Fitting an antibody to the sulfurtransferase TusD

This site on TusD, a sulfurtransferase from Gammaproteobacteria, posed a mixed chemical problem. Leucines and methionines lay beside glutamates and exposed backbone, so an antibody had to cover a greasy surface while accommodating polar groups that are costly to bury.

The target sequence was: MSSLSYCLLVTGPAYGTQQASSAYQFAQALVASDHKLHSVFFYREGVQNGNRLVAPASDEFDLVRAWQAMATQHQCNLFICVAAALRRGVADEQQANELNLSAANLADGFELSGLGSLAEAMMLCDRVVQF

The starting antibody Fv was: VH: QVQLVQSGAEVKKPGSSVKVSCKASGYTFSRAHMEWVRQAPGQGLEWMGIIIPIINIIDYNQRFKGRVTITADESTSTAYMELSSLRSEDTAVYYCARFLSLKDIYEYLWGQGTLVTVSS VL: DIVMTQTPLSLSVTPGQPASISCRSSQSLVDSRGKTSLHWYLQKPGQSPQLLIYEGSNRASGVPDRFSGSGSGTDFTLKISRVEAEDVGVYYCMQQFGDHSTFGQGTKLEIK

Modelled complex:
């Protein structure tokens, strides 16, 4: 079988559960193979993977920065559900200004998006994997 | 050939509920999503919510404040939208719709619409 | 929600003449990949909406080449080079960039 394209759905935060770290390990294995990582969509608690204010201990894996590096290195899209993000205190500059929030904290490489983008990715990708 | 076929028109009294069905054919229902949109007489289109069955995602327009319930039955390839506590302002044509993009075909498929009339 | 504003709301055109419909969004509809999540629909009398243009400028399958879409970031235009009788109906722009899809108010096209 030649290359397959994948969309990953991540519903757990960067720390406190294993969903996001398992998704990252799967993504690493995927890009190391002949397969393509089309996009990663962060929903529910998963939106915290895009919070640049996350500061892990010195002996912990820095998953937020790891996702940023993966997006740059493999040109995959990191989409964060906008409603879920705002409800959980993750905002980009535009949303922070429109809602009069004191700051924006979306990490570079992540982009706020809606469930329409997820639905489209699911139709376009060969595989959809939820974590 | 992908088609979305909706249930027939209904007349309802204020305070009751309505459940509109949308049967899909020609695709794998559980992999695709379904969205619901309504159009009041002489008005534009208003998004109501989305269901993505395979990953168990359901989301609603907050304007309906828990009055809308969207479900799906994979065994019959049918999605449902139920609107409760009906008001005269809920008189509209209700559509199901889904995104479809295959290789060289990009399409947003709509059902034929279901007129729901709410009157006393 | 992203607000979509269409102009004009009503248009009366002599057959064979061009028509142009504008759509403006309250924020950019272009993502980091350069993809534009703006679509145009025609709702003919008594029918459900049908897709004309997707992602700003691409004609849907079966749509005549007299229909074209253009635009950038927040300003989009649907053009009909030569209006025909079958083109009557209401035209909507729709965005799928935000959390909820939202639509313009609609532009009713009539034949003189």
């Amino acid at each position: 079988m030649s290359s397959l394209s994948y969309c990953l759905l991540v519903t757990g935060p960067a720390y406190g559960t294993q969903q996001a770290s398992s998704a990252y390990q799967f993504a690493q294995a995927l890009v190391a193979s002949d397969h393509k990582l089309h996009s990663v969509f962060f929903y529910r608690e998963g939106v915290q993977n895009g919070n640049r204010l996350v500061a892990p201990a010195s002996d912990e894996f820095d998953l937020v920065r790891a996702w940023q590096a993966m997006a740059t290195q493999h040109q995959c899209n990191l989409f964060i559900c906008v409603a879920a993000a705002l409800r959980r205190g993750v905002a980009d500059e535009q949303q922070a200004n429109e809602l009069n929030l004191s700051a924006a904290n979306l990490a570079d490489g992540f982009e706020l998006s809606g469930l329409g983008s997820l639905a489209e990715a699911m139709m376009l990708c060969d595989r959809v994997v939820q974590f | 050939q992908v088609q979305l076929v909706q249930s027939g028109a209904e007349v309802k009294k204020p305070g009751s509920s309505v459940k509109v069905s949308c049967k899909a054919s020609g695709y794998t229902f559980s992999r695709a999503h379904m969205e619901w949109v309504r159009q009041a007489p002489g008005q534009g289109l208003e998004w109501m919510g989305i269901i993505i069955p395979i990953i168990n995602i359901i989301d609603y327009n907050q304007r309906f404040k828990g009055r809308v319930t969207i479900t799906a039955d994979e065994s019959t390839s049918t999605a449902y939208m139920e609107l409760s506590s009906l008001r005269s302002e809920d008189t509209a044509v209700y559509y199901c719709a889904r995104f479809l993009s295959l290789k060289d075909i990009y399409e947003y498929l709509w059902g034929q619409g279901t007129l729901v009339t709410v009157s006393s | 929600d992203i607000v979509m504003t269409q102009t004009p709301l009503s248009l009366s055109v002599t057959p064979g003449q061009p028509a142009s419909i504008s759509c403006r969004s309250s924020q950019s509809l272009v993502d980091s990949r350069g993809k534009t999540s703006l679509h145009w629909y025609l709702q003919k009398p008594g029918q459900s909406p049908q897709l004309l243009i997707y992602e700003g400028s691409n004609r849907a399958s079966g749509v005549p080449d007299r229909f074209s879409g253009s635009g950038s970031g927040t300003d989009f235009t649907l053009k009909i080079s030569r209006v025909e009788a079958e083109d009557v109906g209401v035209y909507y722009c729709m965005q799928q960039f935000g959390d909820h899809s939202t639509f313009g108010q609609g532009t009713k096209l009539e034949i003189k």

All structures and outcomes here came from computational prediction rather than measurement, and real binding may differ. Antibody residues carry H: or L: for the heavy or light chain, each numbered sequentially, while target residues have no prefix. Each step was made from, and compared with, the best design so far, called the reference.

Step 1 changed I to V at position H:55 and S to T at position L:28, giving a better predicted binder. In CDR-H2, the shorter valine kept L9 and M122 but let go of L118. L:T28 grazed Q94, and L:D99 gained a hydrogen bond to the A83 backbone. Neither substitution could be credited alone, and both entered the reference.

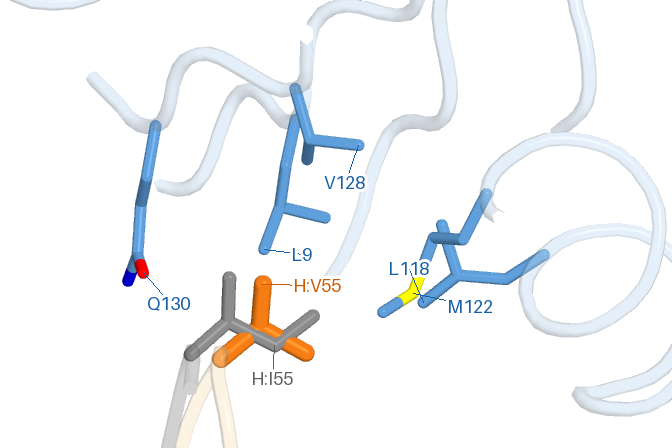
I to V at H:55 near L9, L118 and M122, with the old side chain gray, the new one orange and target residues blue. Only one of the repeated predictions is pictured each time, with dashes for its possible hydrogen bonds; the text counts only contacts that most of the models share.

Step 2 changed V to Y at position H:55 and I to V at position H:58. Predicted binding was essentially unchanged, so the reference stayed. Tyrosine reached V128 and Q130 and hydrogen-bonded to the V128 backbone, but neighboring H:I54 lost M122, possibly offsetting the gain. Position H:58 remained marginal.

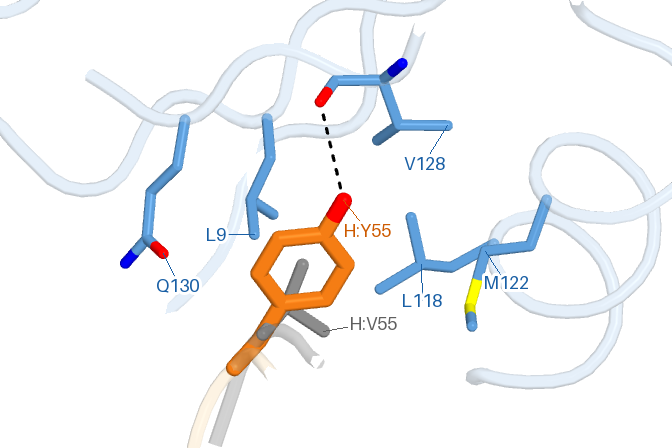
V to Y at H:55 near L9, M122, V128 and Q130.

Step 3 combined L to P at position H:102, G to S at position L:98 and D to N at position L:99. This comparable predicted binder was not kept. Proline traded E120 and L124 for M123, serine made only glancing contact, and asparagine exchanged a hydrogen bond to the A83 backbone for one to that of L115.

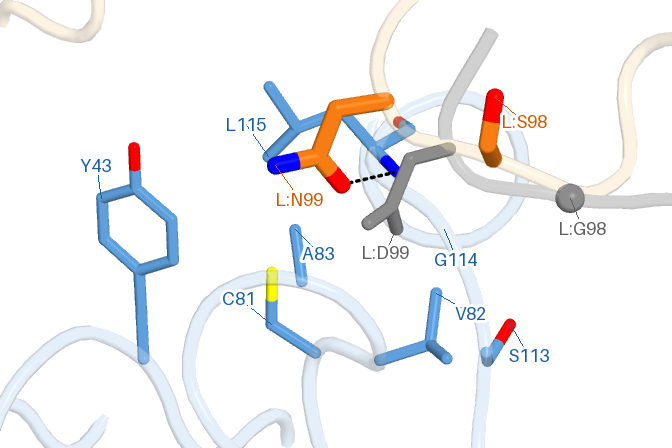
D to N at L:99 and G to S at L:98 near V82, A83 and L115.

Step 4, S to I at position H:101 and L to D at position H:102, was predicted to stabilize the complex. In CDR-H3, serine had only brushed E120, whereas isoleucine lay against M123 and L124. Aspartate gave up the leucine's contacts. Moving the hydrophobic side chain along the loop plausibly suited this nonpolar patch, and both substitutions joined the reference.

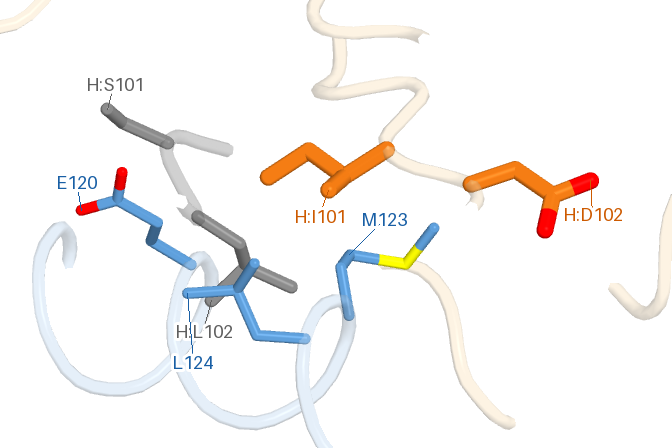
S to I at H:101 and L to D at H:102 near E120, M123 and L124, with the old binder laid onto the new pose.

Step 5 changed I to V at position H:57 and K to Y at position H:103, producing a poorer predicted binder that was discarded. Valine still met Y43 and L115, perhaps less snugly, and neither residue at H:103 engaged the target steadily. Nearby, H:N56 lost its backbone hydrogen bond to R44.

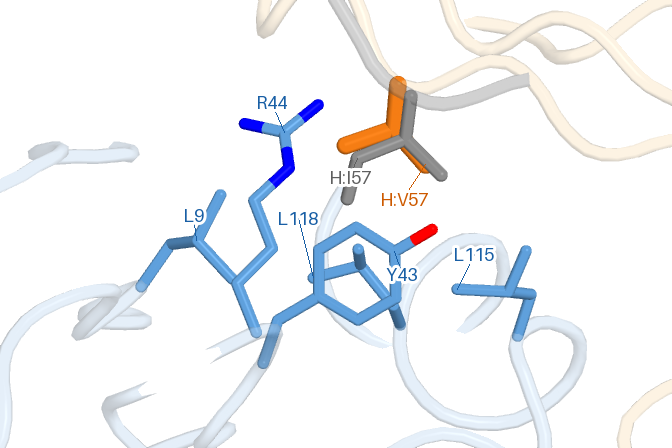
I to V at H:57 near Y43, R44 and L115.

Step 6 introduced I to W at position H:50, I to L at position H:52 and K to R at position L:35. The set was predicted to destabilize the complex and was dropped. Arginine kept the E120 salt bridge and added a hydrogen bond to S117, but H:L52 lost A119. The pose shifted, and H:I57 and H:D59 left L115, possibly crowded out by the tryptophan.

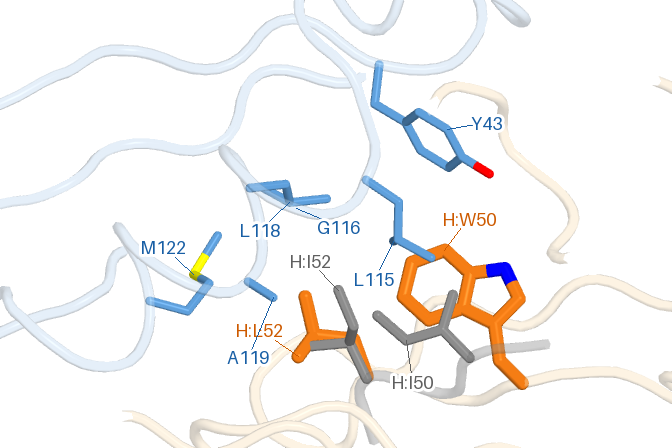
I to L at H:52 and I to W at H:50 near L115, L118, A119 and M122.

Step 7, E to D at position L:55 and Q to V at position L:96, made little difference to predicted stability, and the reference stood. Aspartate still placed a negative charge near E120, while L:V96 lacked the glutamine's backbone hydrogen bond to S117.

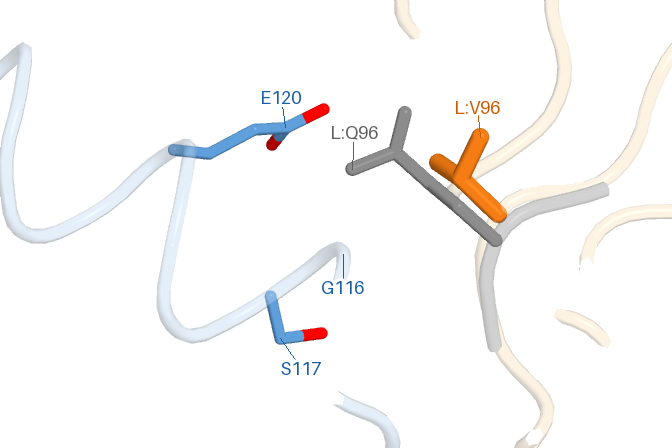
Q to V at L:96 near G116, S117 and E120.

Step 8 changed I to V at position H:57, Y to R at position H:106 and D to V at position L:99. This far poorer predicted binder was set aside. Both valines kept their predecessors' partners. Arginine formed a salt bridge with E120, which may not have replaced the tyrosine's packing and hydrogen bond there, and H:I101 lost M123.

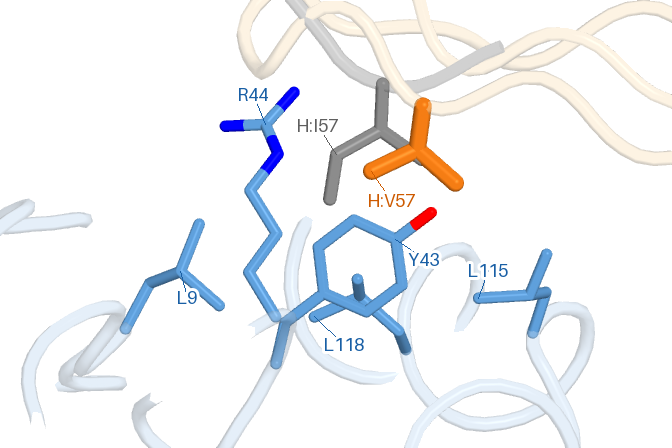
I to V at H:57 beside Y43, L115 and L118.

Step 9, I to S at position H:101 and D to T at position L:99, was predicted to destabilize the complex and was not retained. Serine lost L124 and only skimmed M123, while threonine kept A83 but lost V82. This fitted a need for nonpolar bulk at H:101 without isolating it.

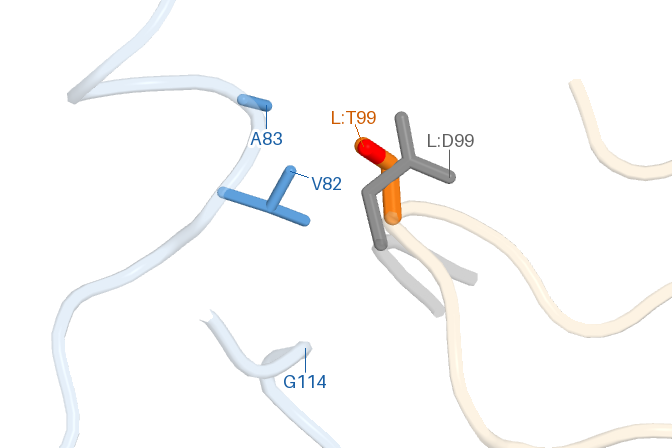
D to T at L:99 near V82, A83 and G114.

Step 10 combined I to W at position H:101, S to Q at position L:37 and Q to T at position L:96. They were predicted to destabilize the complex greatly and were dropped. Tryptophan swapped M123 for E120, and H:F99 lost its packing and H:Y106 its hydrogen bond there, suggesting crowding. Neither new light-chain residue held a steady contact.

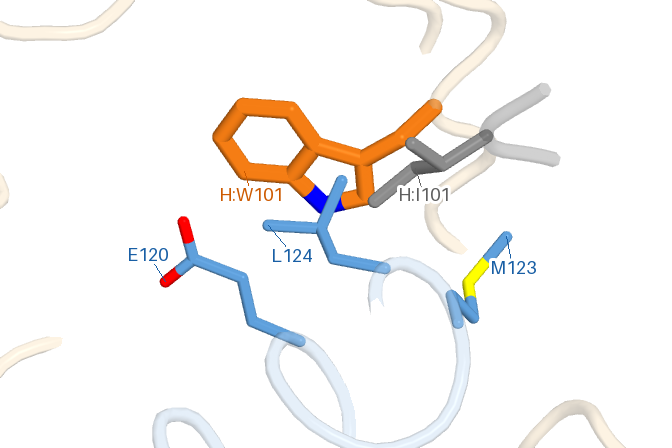
I to W at H:101 near E120, M123 and L124.

Step 11 changed I to W at position H:52 and F to H at position L:97. A poorer predicted binder resulted, leaving the reference in place. Tryptophan gained L115 but lost M122, and it may have displaced neighbors, since H:H33 lost A119 while H:I57 and H:D59 lost L115. Position L:97 remained peripheral.

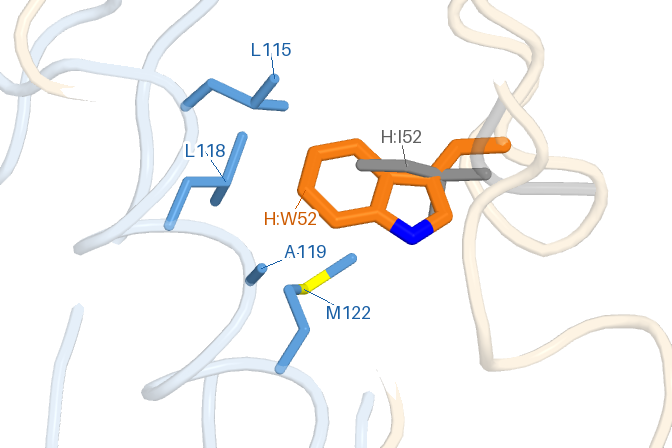
I to W at H:52 near L115, L118, A119 and M122.

Step 12, R to H at position H:31 and R to V at position H:98, gave a poorer predicted binder and was not kept. In CDR-H1, H:R31 had hydrogen-bonded to the backbones of M122, C125 and D126. Histidine, probably too short to span them, merely brushed M123. Position H:98 lost its faint contact.

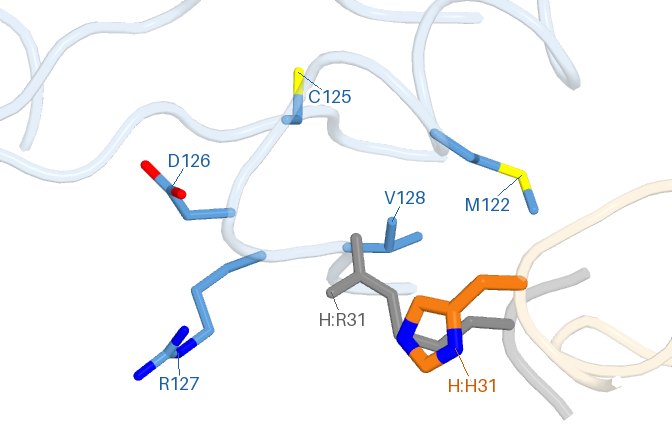
R to H at H:31 near M122, C125 and D126.

Step 13 made R to H at position H:31, I to F at position H:54 and I to Y at position H:57. The result, a far poorer predicted binder, was discarded. The arginine's hydrogen bonds vanished again. Although phenylalanine met M122 and V128 and tyrosine retained Y43 and L115, H:I50 and H:D59 lost L115.

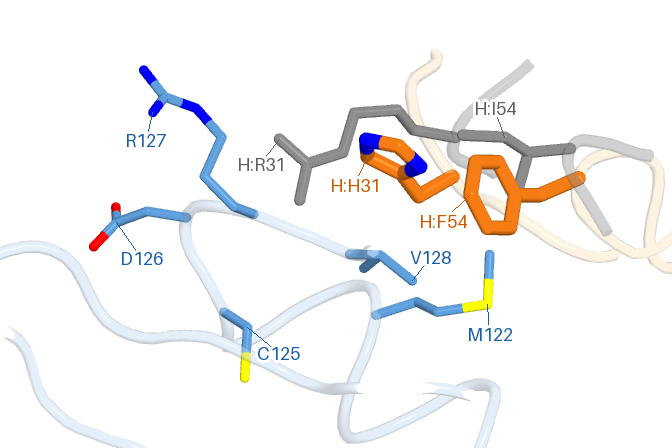
R to H at H:31 and I to F at H:54 near M122, C125 and V128.

Step 14 changed S to E at position L:32 and Q to Y at position L:96. Predicted stability stayed about level, and neither was adopted. Tyrosine added packing against G116 and E120 and a hydrogen bond to E120. Glutamate, however, replaced a side-chain hydrogen bond to E111 with a like charge, perhaps cancelling the benefit.

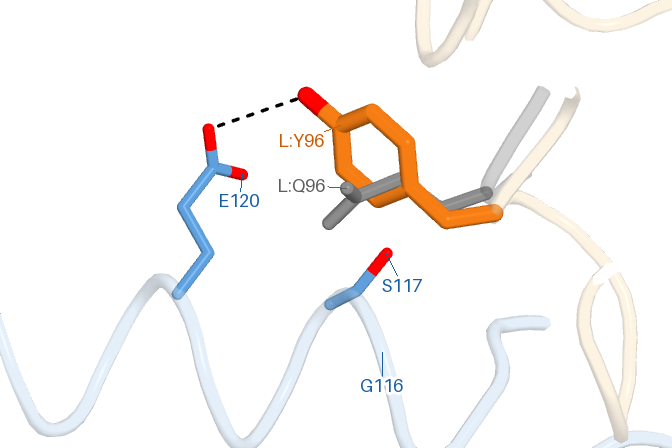
Q to Y at L:96 near G116, S117 and E120.

Step 15 brought N to W at position H:56, Q to T at position L:96 and G to Q at position L:98. Predicted to destabilize the complex, they were left behind. Glutamine reached V82, but this apparently did not repay the loss of backbone hydrogen bonds from H:56 to R44 and from L:96 to S117.

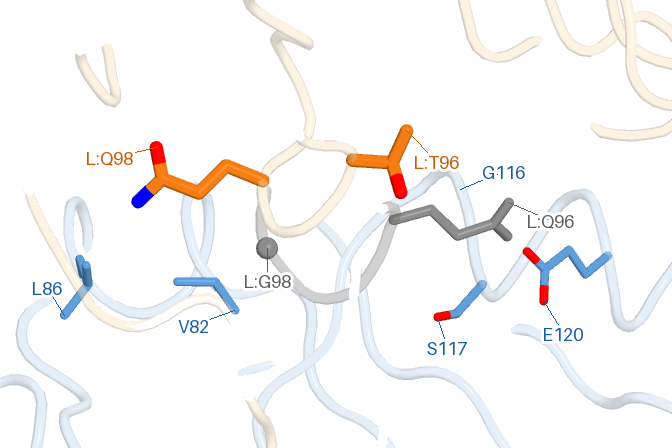
G to Q at L:98 and Q to T at L:96 near V82, G116 and S117.

Step 16 changed T to S at position L:28, R to T at position L:33 and E to R at position L:55. This better predicted binder became the reference. Position L:28 had no steady contact either way, and L:T33 kept N77 but lost F79. In CDR-L2, arginine turned a like-charge pairing with E120 into a salt bridge, the likeliest explanation, though it was not tested alone.

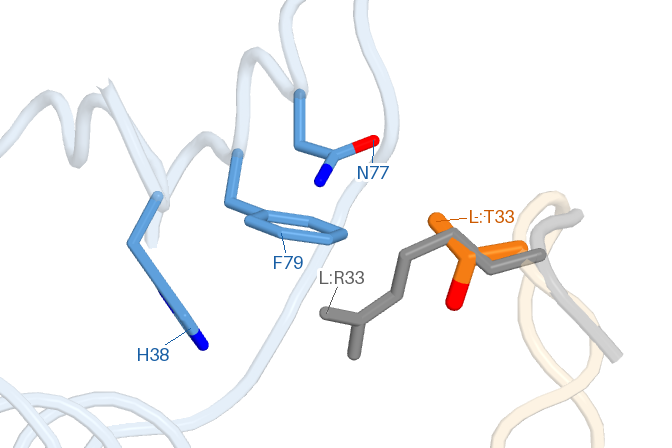
R to T at L:33 near H38, N77 and F79.

The design from step 16 was the best overall and a far better predicted binder than the start, with moderate confidence in its modelled interface. It carried H:V55, H:I101, H:D102, L:T33 and L:R55, while L:28 had returned to serine.

Its sequence was: VH: QVQLVQSGAEVKKPGSSVKVSCKASGYTFSRAHMEWVRQAPGQGLEWMGIIIPIVNIIDYNQRFKGRVTITADESTSTAYMELSSLRSEDTAVYYCARFLIDKDIYEYLWGQGTLVTVSS VL: DIVMTQTPLSLSVTPGQPASISCRSSQSLVDSTGKTSLHWYLQKPGQSPQLLIYRGSNRASGVPDRFSGSGSGTDFTLKISRVEAEDVGVYYCMQQFGDHSTFGQGTKLEIK

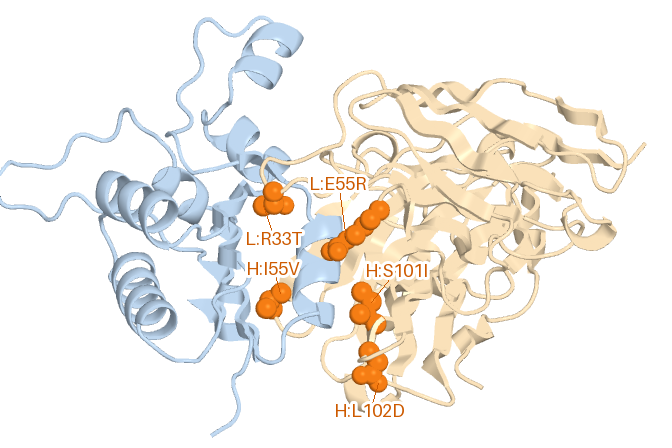
The whole final complex, with the target pale blue, the binder pale orange and side chains that differ from the start as orange spheres.

The predictions favored modest aliphatic side chains over the greasy surface: isoleucines at H:50, H:52 and H:57 around Y43 and the L115 to M122 stretch, valine at H:55 beside L9, and isoleucine at H:101 against M123 and L124. They favored arginine at H:31 for hydrogen bonds to the target backbone, and a setting for E120 that combined tyrosine at H:106 with positive charges at L:35 and L:55.

Because substitutions came in groups, the cautions remained inferences. The predictions argued against tryptophan at H:50, H:52, H:56 or H:101, shortening H:R31 or H:I57, and placing acids near E120. Tyrosine was tolerated at H:55 and L:96, but new contacts seldom helped when established ones were lost in exchange.